# Fitting a nanobody to 4a-hydroxytetrahydrobiopterin dehydratase

How does a binder grip a surface where acids, bases and oily side chains lie close together? Charged groups need partners to repay the cost of shedding water, while hydrocarbon needs snug cover. A largely helical site on 4a-hydroxytetrahydrobiopterin dehydratase from Bacterioplanes sanyensis poses both problems. Every structure and effect here is a prediction, and none rests on binding measurements.

Target sequence: MSDKLSDDAIQAALSTLPQWQQQMLQGVAALQKDFRFNDFASAMAFAQQVAKLADEHDHHPQLTITYGHVEVLWWSHDVNGISQRDVRLAELCEGL

Starting nanobody (VHH): EVQLVESGGGLVQAGGSLRLSCAASGSISSFRVVGWYRQAPGKQRVVVASISSGGTTIYSNSVKGRFTISRDNAKNTVYLQMNSLKPEDTAVYYCWLESKGFDDYWGQGTQVTVSS

Computed backbone of the complex, before any changes:
């Protein structure tokens, strides 16, 4: 079970995750990145890869797919914030 | 309790190859994901490659095309074949495993040094 990360731990994690940022969603901290693509089909294909990654880790993000964009937010419902699992999933997204 | 034992690190010249091994206690089929992280001097530990229980592999962009992760379930062992090594690959490499119970296990690490 993952623990909620402190502010210092979040900043350390962000140092390894360029272009990710901490975003507050209704008072809950999440790791956020907007991934850009040339068209909707490419954005959708990436979102499907993220979905498979999420199912394999049994930890799921918020995805917003628009033309040329996939916004990915990772946070942990059980701790109402960012956990180490969110950091790991963000790292793995970068390898898709 | 799960124990991970890495081997295969060492000193190699740029352009060379190494194969890392990670032997896991217990059955590797009871794990969700296994893989490799590395930590370069003065840097944070970052993911290199992972392989899921279903066989899906993911690689960091810096190693795609040069490194290959594989798993031997009968031997409870995961491998990292590292080809075309560069000085920037110099790091301590850690085997990492996520159990079905969502616990993380880490090896003690093995040093890889790539000389120019």
């Amino acid at each position: 079970m993952s623990d909620k990360l402190s502010d210092d731990a979040i900043q350390a994690a962000l140092s390894t995750l360029p272009q990710w940022q901490q975003q507050m969603l209704q008072g809950v901290a999440a790791l956020q990145k907007d991934f850009r693509f040339n068209d909707f089909a490419s954005a959708m294909a990436f979102a499907q890869q993220v979905a498979k990654l999420a199912d394999e880790h049994d930890h799921h993000p918020q995805l917003t797919i628009t033309y040329g964009h996939v916004e990915v937010l990772w946070w942990s419902h059980d701790v109402n914030g960012i956990s180490q699992r969110d950091v790991r999933l963000a790292e793995l997204c970068e390898g898709l | 309790e799960v124990q991970l034992v890495e081997s295969g690190g060492g000193l190699v010249q740029a352009g060379g190859s190494l194969r890392l091994s990670c032997a896991a206690s217990g059955s590797i089929s009871s794990f969700r994901v296994v893989g490799w992280y590395r930590q370069a001097p003065g840097k944070q530990r970052v993911v290199v490659a992972s392989i899921s229980s279903g066989g899906t592999t993911i690689y960091s962009n810096s190693v795609k095309g040069r490194f290959t992760i594989s798993r031997d379930n009968a031997k409870n062992t995961v491998y990292l074949q590292m080809n075309s090594l560069k000085p920037e690959d110099t790091a301590v490499y850690y085997c990492w495993l996520e159990s079905k119970g969502f616990d993380d296990y880490w090896g003690q690490g093995t040093q890889v040094t790539v000389s120019s």

Numbering runs sequentially along each chain, with no antibody scheme. At the start, the binder's CDR2 loop meets target K52, E56, L92 and L96, CDR1 rests on target H57, and CDR3 and the framework share target R88. Each candidate edits the reference, meaning the best design so far, and is compared with it.

## T56V

What happens when T56V replaces a CDR2 hydroxyl with a methyl? The candidate ranks worse and has no reliable pose. Binder T56 hydrogen-bonds to target K52 and E56. Valine is similar in shape but cannot make those bonds, which probably explains the setback.

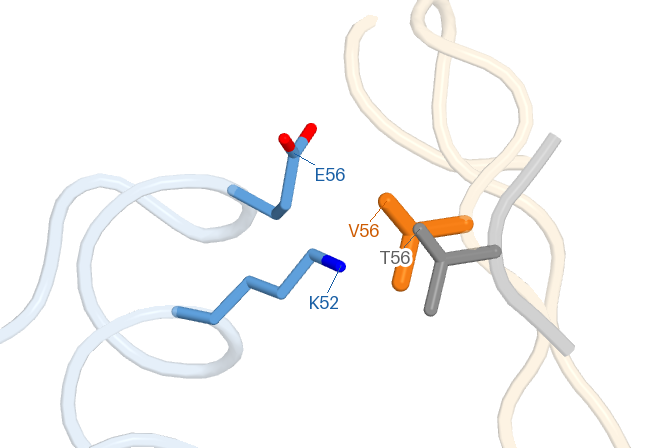
T56V beside target K52 and E56, with the old side chain gray, the new one orange and target residues blue. Throughout, dashed lines are the polar contacts of just the one model drawn; a bond that most other predictions lack is treated as absent in the text.

## E98Q

Can a neutral amide serve in CDR3, as in E98Q? The edit is predicted to weaken binding, and the placement becomes uncertain. Binder E98 hydrogen-bonds to target H57 and forms a salt bridge with target R88. Glutamine keeps the reach, so the missing charge is a likely cause.

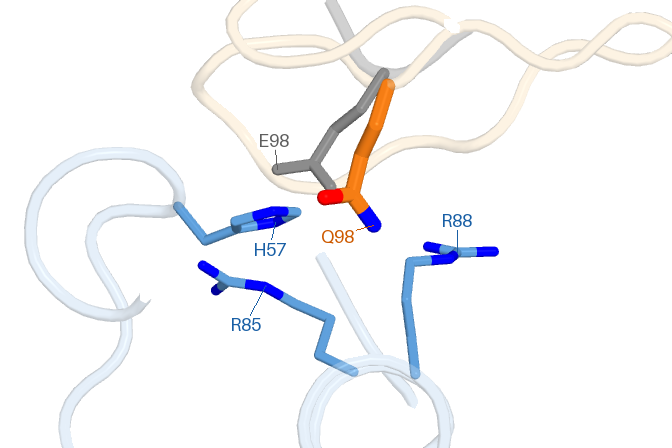
E98Q laid onto the reference pose, with target H57, R85 and R88.

## E98D

What about E98D, which keeps the charge on a shorter arm? It comes out behind in the prediction, without a dependable pose. One carbon shorter, aspartate may be unable to span target H57 and R88.

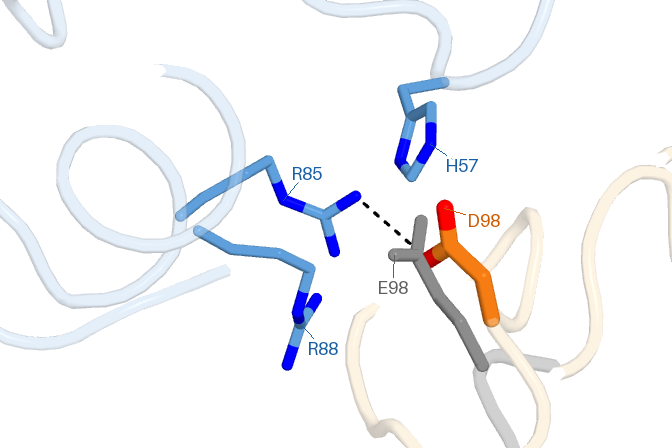
E98D with target H57, R85 and R88.

## Y59P

How does Y59P fare at the edge of CDR2? It ranks worse, and no convincing complex emerges. Binder Y59 only grazes target G95, so contacts explain little. Proline restricts the backbone and may distort the neighbouring binder I58.

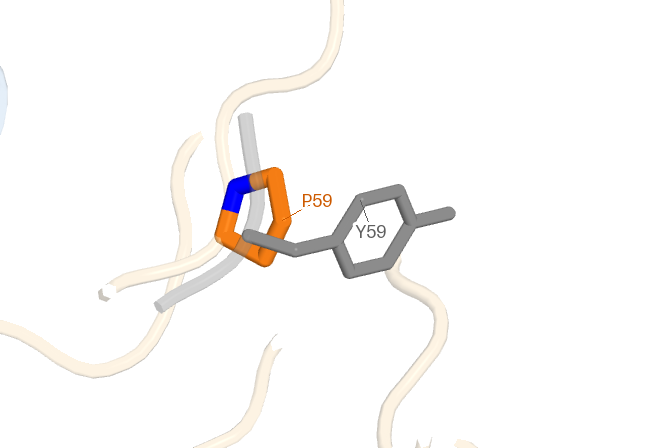
Y59P, with no target residue close enough to draw.

## V33F and F102W

Is there room for larger side chains with V33F and F102W? Together they are predicted to weaken binding, leaving the pose in doubt. In the reference, binder V33 rests on target H57, and binder F102 on target D58 and R85. Crowding is plausible, but neither edit can be singled out. The starting design remains the reference.

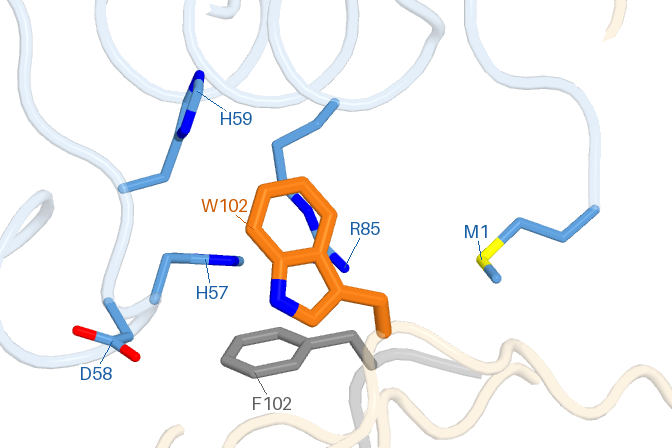
F102W with target M1, H57, D58, H59 and R85.

## R32K

What does R32K do by exchanging one positive charge for another in CDR1? It ranks far better and becomes the reference. Binder R32 lies against target H57, whereas lysine merely brushes target D55 and E56.

Elsewhere, binder V33 gains contact with target E56, and binder Q44 with target A12. Target E91 trades its hydrogen bond with binder Y37 for one with the backbone of binder V47, while binder F102 leaves target D58 and R85. The slimmer lysine may let the nanobody settle differently, though its own contacts do not explain so large a gain.

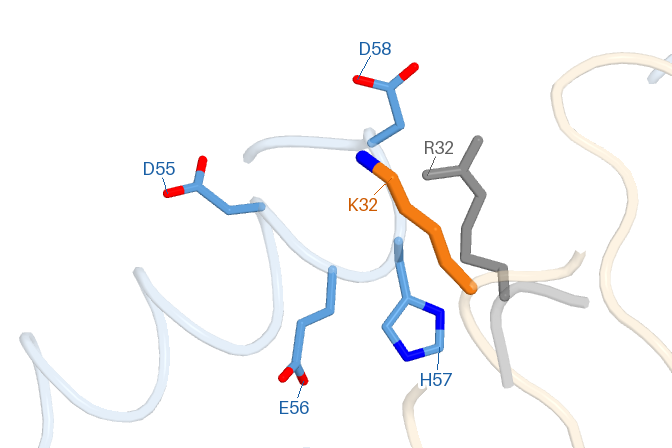
R32K with target D55, E56, H57 and D58.

## I58L and D104T

What follows from pairing I58L in CDR2 with D104T in CDR3? The candidate falls far behind in the prediction and lacks a credible pose. Binder I58 covers target L92, G95 and L96, while binder D104 now forms salt bridges with target R85 and R88. Threonine gives up that charge and leucine shifts a branch point, so either could be responsible.

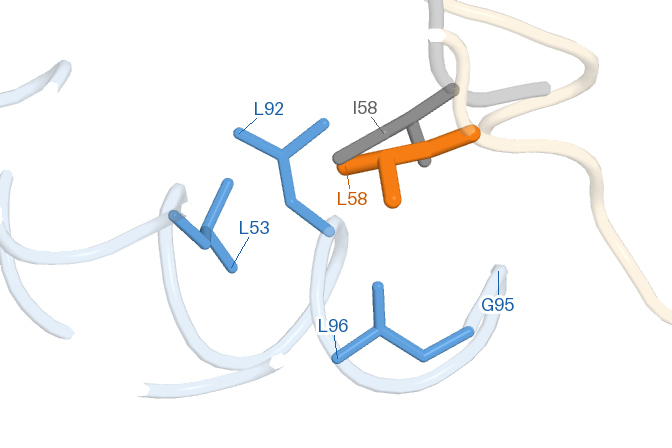
I58L with target L53, L92, G95 and L96.

## S50N and I58V

How do S50N and I58V work together in CDR2? They rank far worse, with no trustworthy placement. Binder S50 scarcely reaches target L92. Asparagine adds polar bulk near that leucine while valine offers it less cover than I58, and both may be costly.

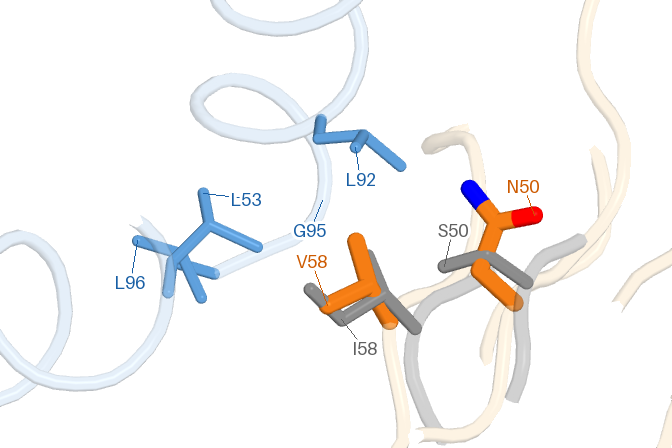
S50N and I58V with target L53, L92, G95 and L96.

## V33D and I58L

And if I58L comes with V33D? The pair is predicted to weaken binding greatly, and the pose is unresolved. Binder V33 sits against target E56 and H57, so aspartate could face repulsion from the glutamate. Leucine at binder position 58 is still untested alone, and the R32K design stays the reference.

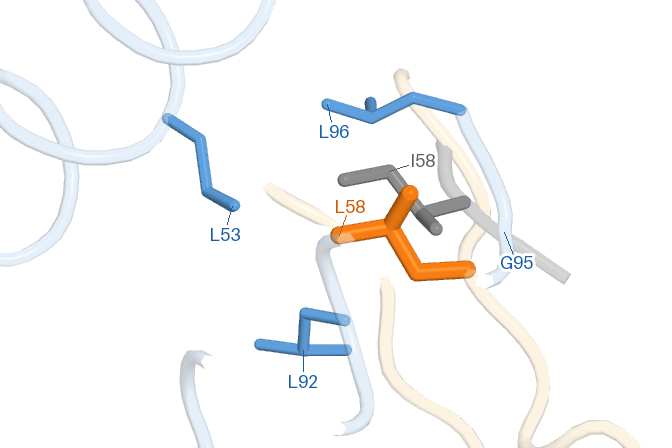
I58L with target L53, L92, G95 and L96.

## G54D and F102W

What comes of combining G54D in CDR2 with F102W in CDR3? The candidate comes out ahead in the prediction, and both edits carry forward. Binder G54 has no lasting contact, but aspartate forms a salt bridge with target K52, despite the like charge of target E56 nearby. Binder F102 only skims target M1, whereas the broader tryptophan packs against target M1 and R85. Binder S52 loses its packing on target E56. Either edit, or both, could supply the gain.

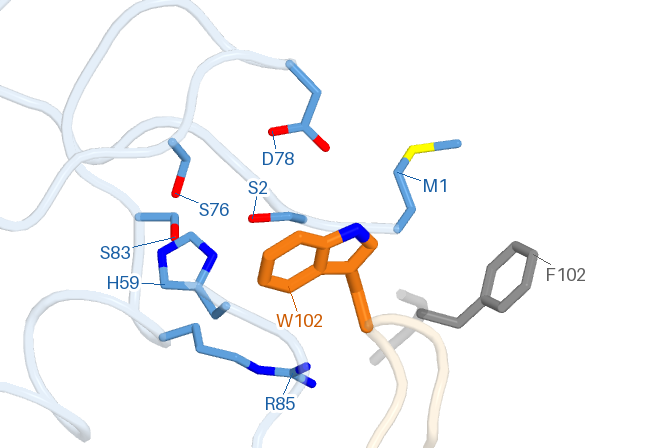
F102W with target M1, S2, H59, S76, D78, S83 and R85.

## D54N

Does D54N change the balance between attraction and repulsion? It ranks worse. Asparagine hydrogen-bonds to target E56 and removes the like-charge pairing, but gives up the salt bridge to target K52. That bridge appears to be worth more than the repulsion costs.

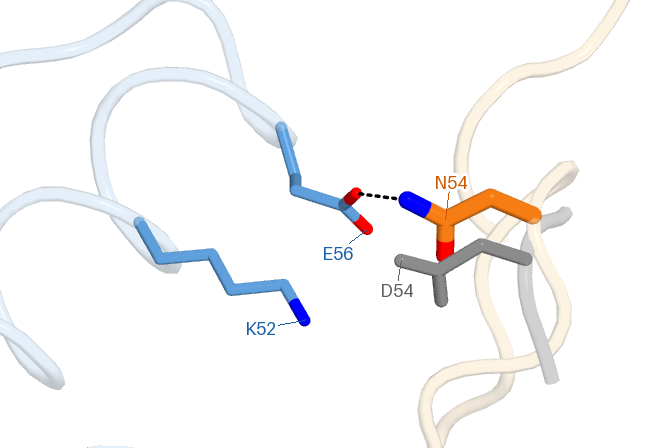
D54N with target K52 and E56.

## D54T and D104N

What if D54T and D104N neutralize acids in separate loops? Predicted binding weakens sharply, and no firm pose remains. Neither replacement can keep the salt bridges from binder D54 to target K52 and from binder D104 to target R85 and R88. Those losses probably matter, in unknown proportions.

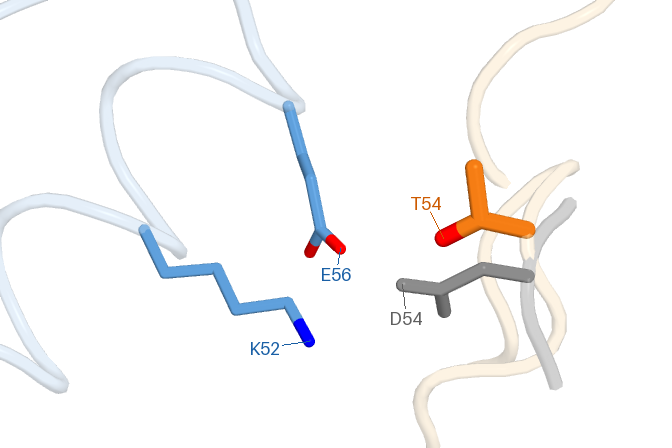
D54T with target K52 and E56.

## E98Y and D103I

How does CDR3 respond to E98Y with D103I? The pair ranks worse, although a pose survives. Tyrosine packs against target H57 and D58, hydrogen-bonding to the former's backbone and to the latter, but lacks glutamate's salt bridge to target R88. Binder D103 bonds to the backbone of target M1, while isoleucine finds no steady partner.

Binder K32 gains a salt bridge to target D58, and binder W96 meets target H57, but binder Y37 stops packing on target R88. The new contacts seem not to repay the losses.

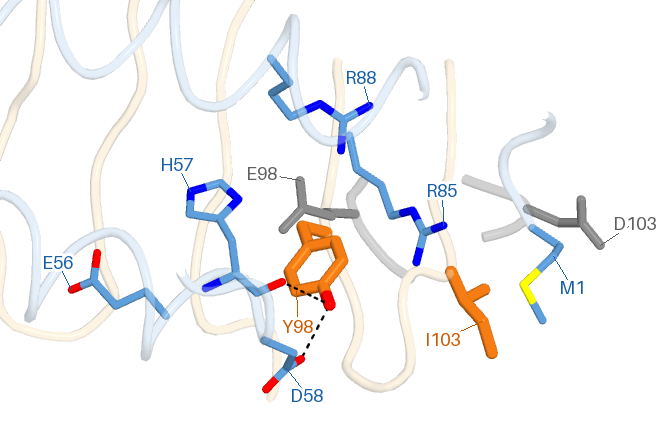
E98Y and D103I with target M1, E56, H57, D58, R85 and R88.

## S52G

What is the effect of trimming a CDR2 side chain with S52G? The candidate comes out behind in the prediction. Binder S52 hydrogen-bonds to target E56, which glycine hardly touches. Binder S53 picks up a bond to that glutamate, apparently an incomplete substitute, and glycine may also loosen the loop.

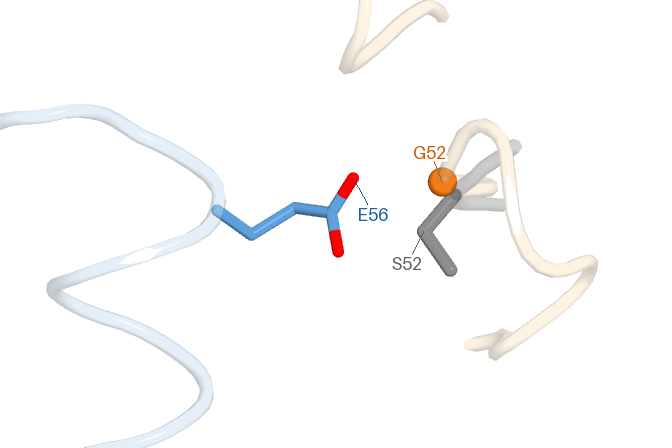
S52G with target E56.

## I58F

How does an aromatic ring fit with I58F? The edit is predicted to strengthen binding and joins the reference. Binder I58 touches target L92, G95 and L96. Phenylalanine leaves the glycine, keeps both leucines and extends to target K52, L53, E56 and H57, probably burying more of the helical surface.

Binder K32 gains a hydrogen bond to the backbone of target D55, binder S50 bonds to target H57, and binder V47 meets target R88. The price is the packing of binder Q44 on target T16, and the hydrogen bonds from binder V47 to target E91 and binder T56 to target K52.

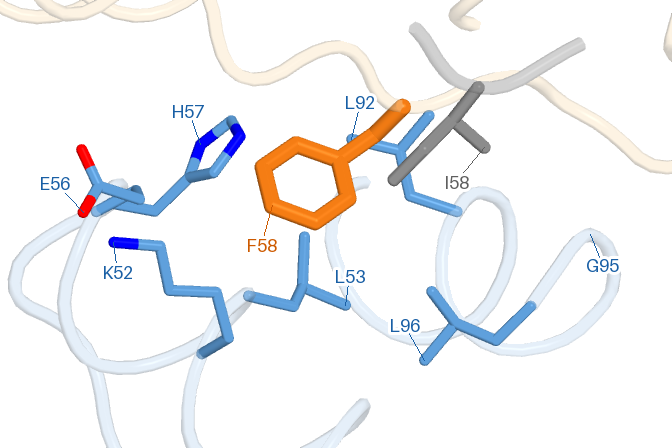
I58F with target K52, L53, E56, H57, L92, G95 and L96.

## E98L and W102F

What do E98L and W102F do to CDR3? They rank far worse, with no assured placement, and are not kept. Leucine cannot reproduce binder E98's polar links to target H57 and R88. Phenylalanine offers less surface than binder W102, which now lies against target M1, D78 and V79. Both changes could contribute.

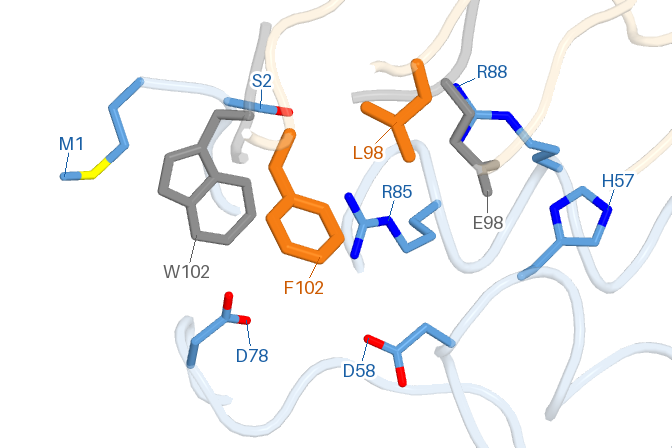
E98L and W102F laid onto the reference pose, with target M1, S2, H57, D58, D78, R85 and R88.

## What this target wants

The best design carries R32K, G54D, I58F and F102W. It ranks far better than the start, and its interface is predicted with confidence.

Final sequence: EVQLVESGGGLVQAGGSLRLSCAASGSISSFKVVGWYRQAPGKQRVVVASISSDGTTFYSNSVKGRFTISRDNAKNTVYLQMNSLKPEDTAVYYCWLESKGWDDYWGQGTQVTVSS

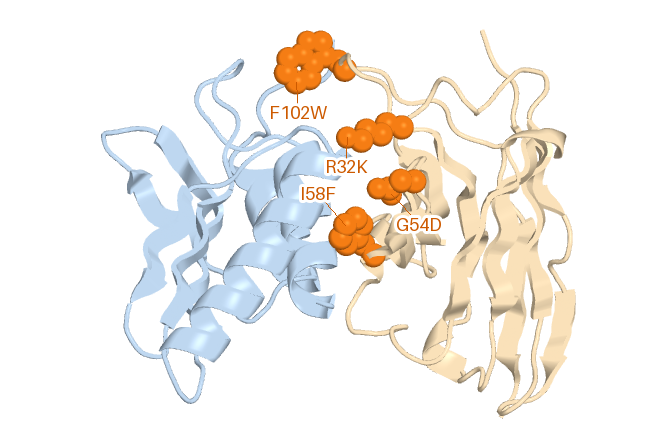
The final complex, with the target pale blue, the binder pale orange and side chains that differ from the start as orange spheres.

The predictions favor acids facing the target's bases: binder D54 at target K52, and binder E98 and D104 at target R88. Position 98 seems to need both glutamate's charge and its reach, while the evidence for D104 comes only from paired edits.

They also favor phenylalanine at binder position 58, over target L53, L92 and L96, with small hydroxyl side chains at binder positions 52 and 56 near target E56 and K52. Lysine is clearly preferred to arginine at binder position 32. Tryptophan at binder position 102 covers target M1, D78 and V79, though its separate benefit is unproven.

The edits to avoid, in these predictions, are those that strip the paired acids or the hydroxyls, or put proline at binder position 59. Bulk or negative charge at binder position 33, and leucine or valine at binder position 58, also look unpromising, though each is tested only alongside another edit.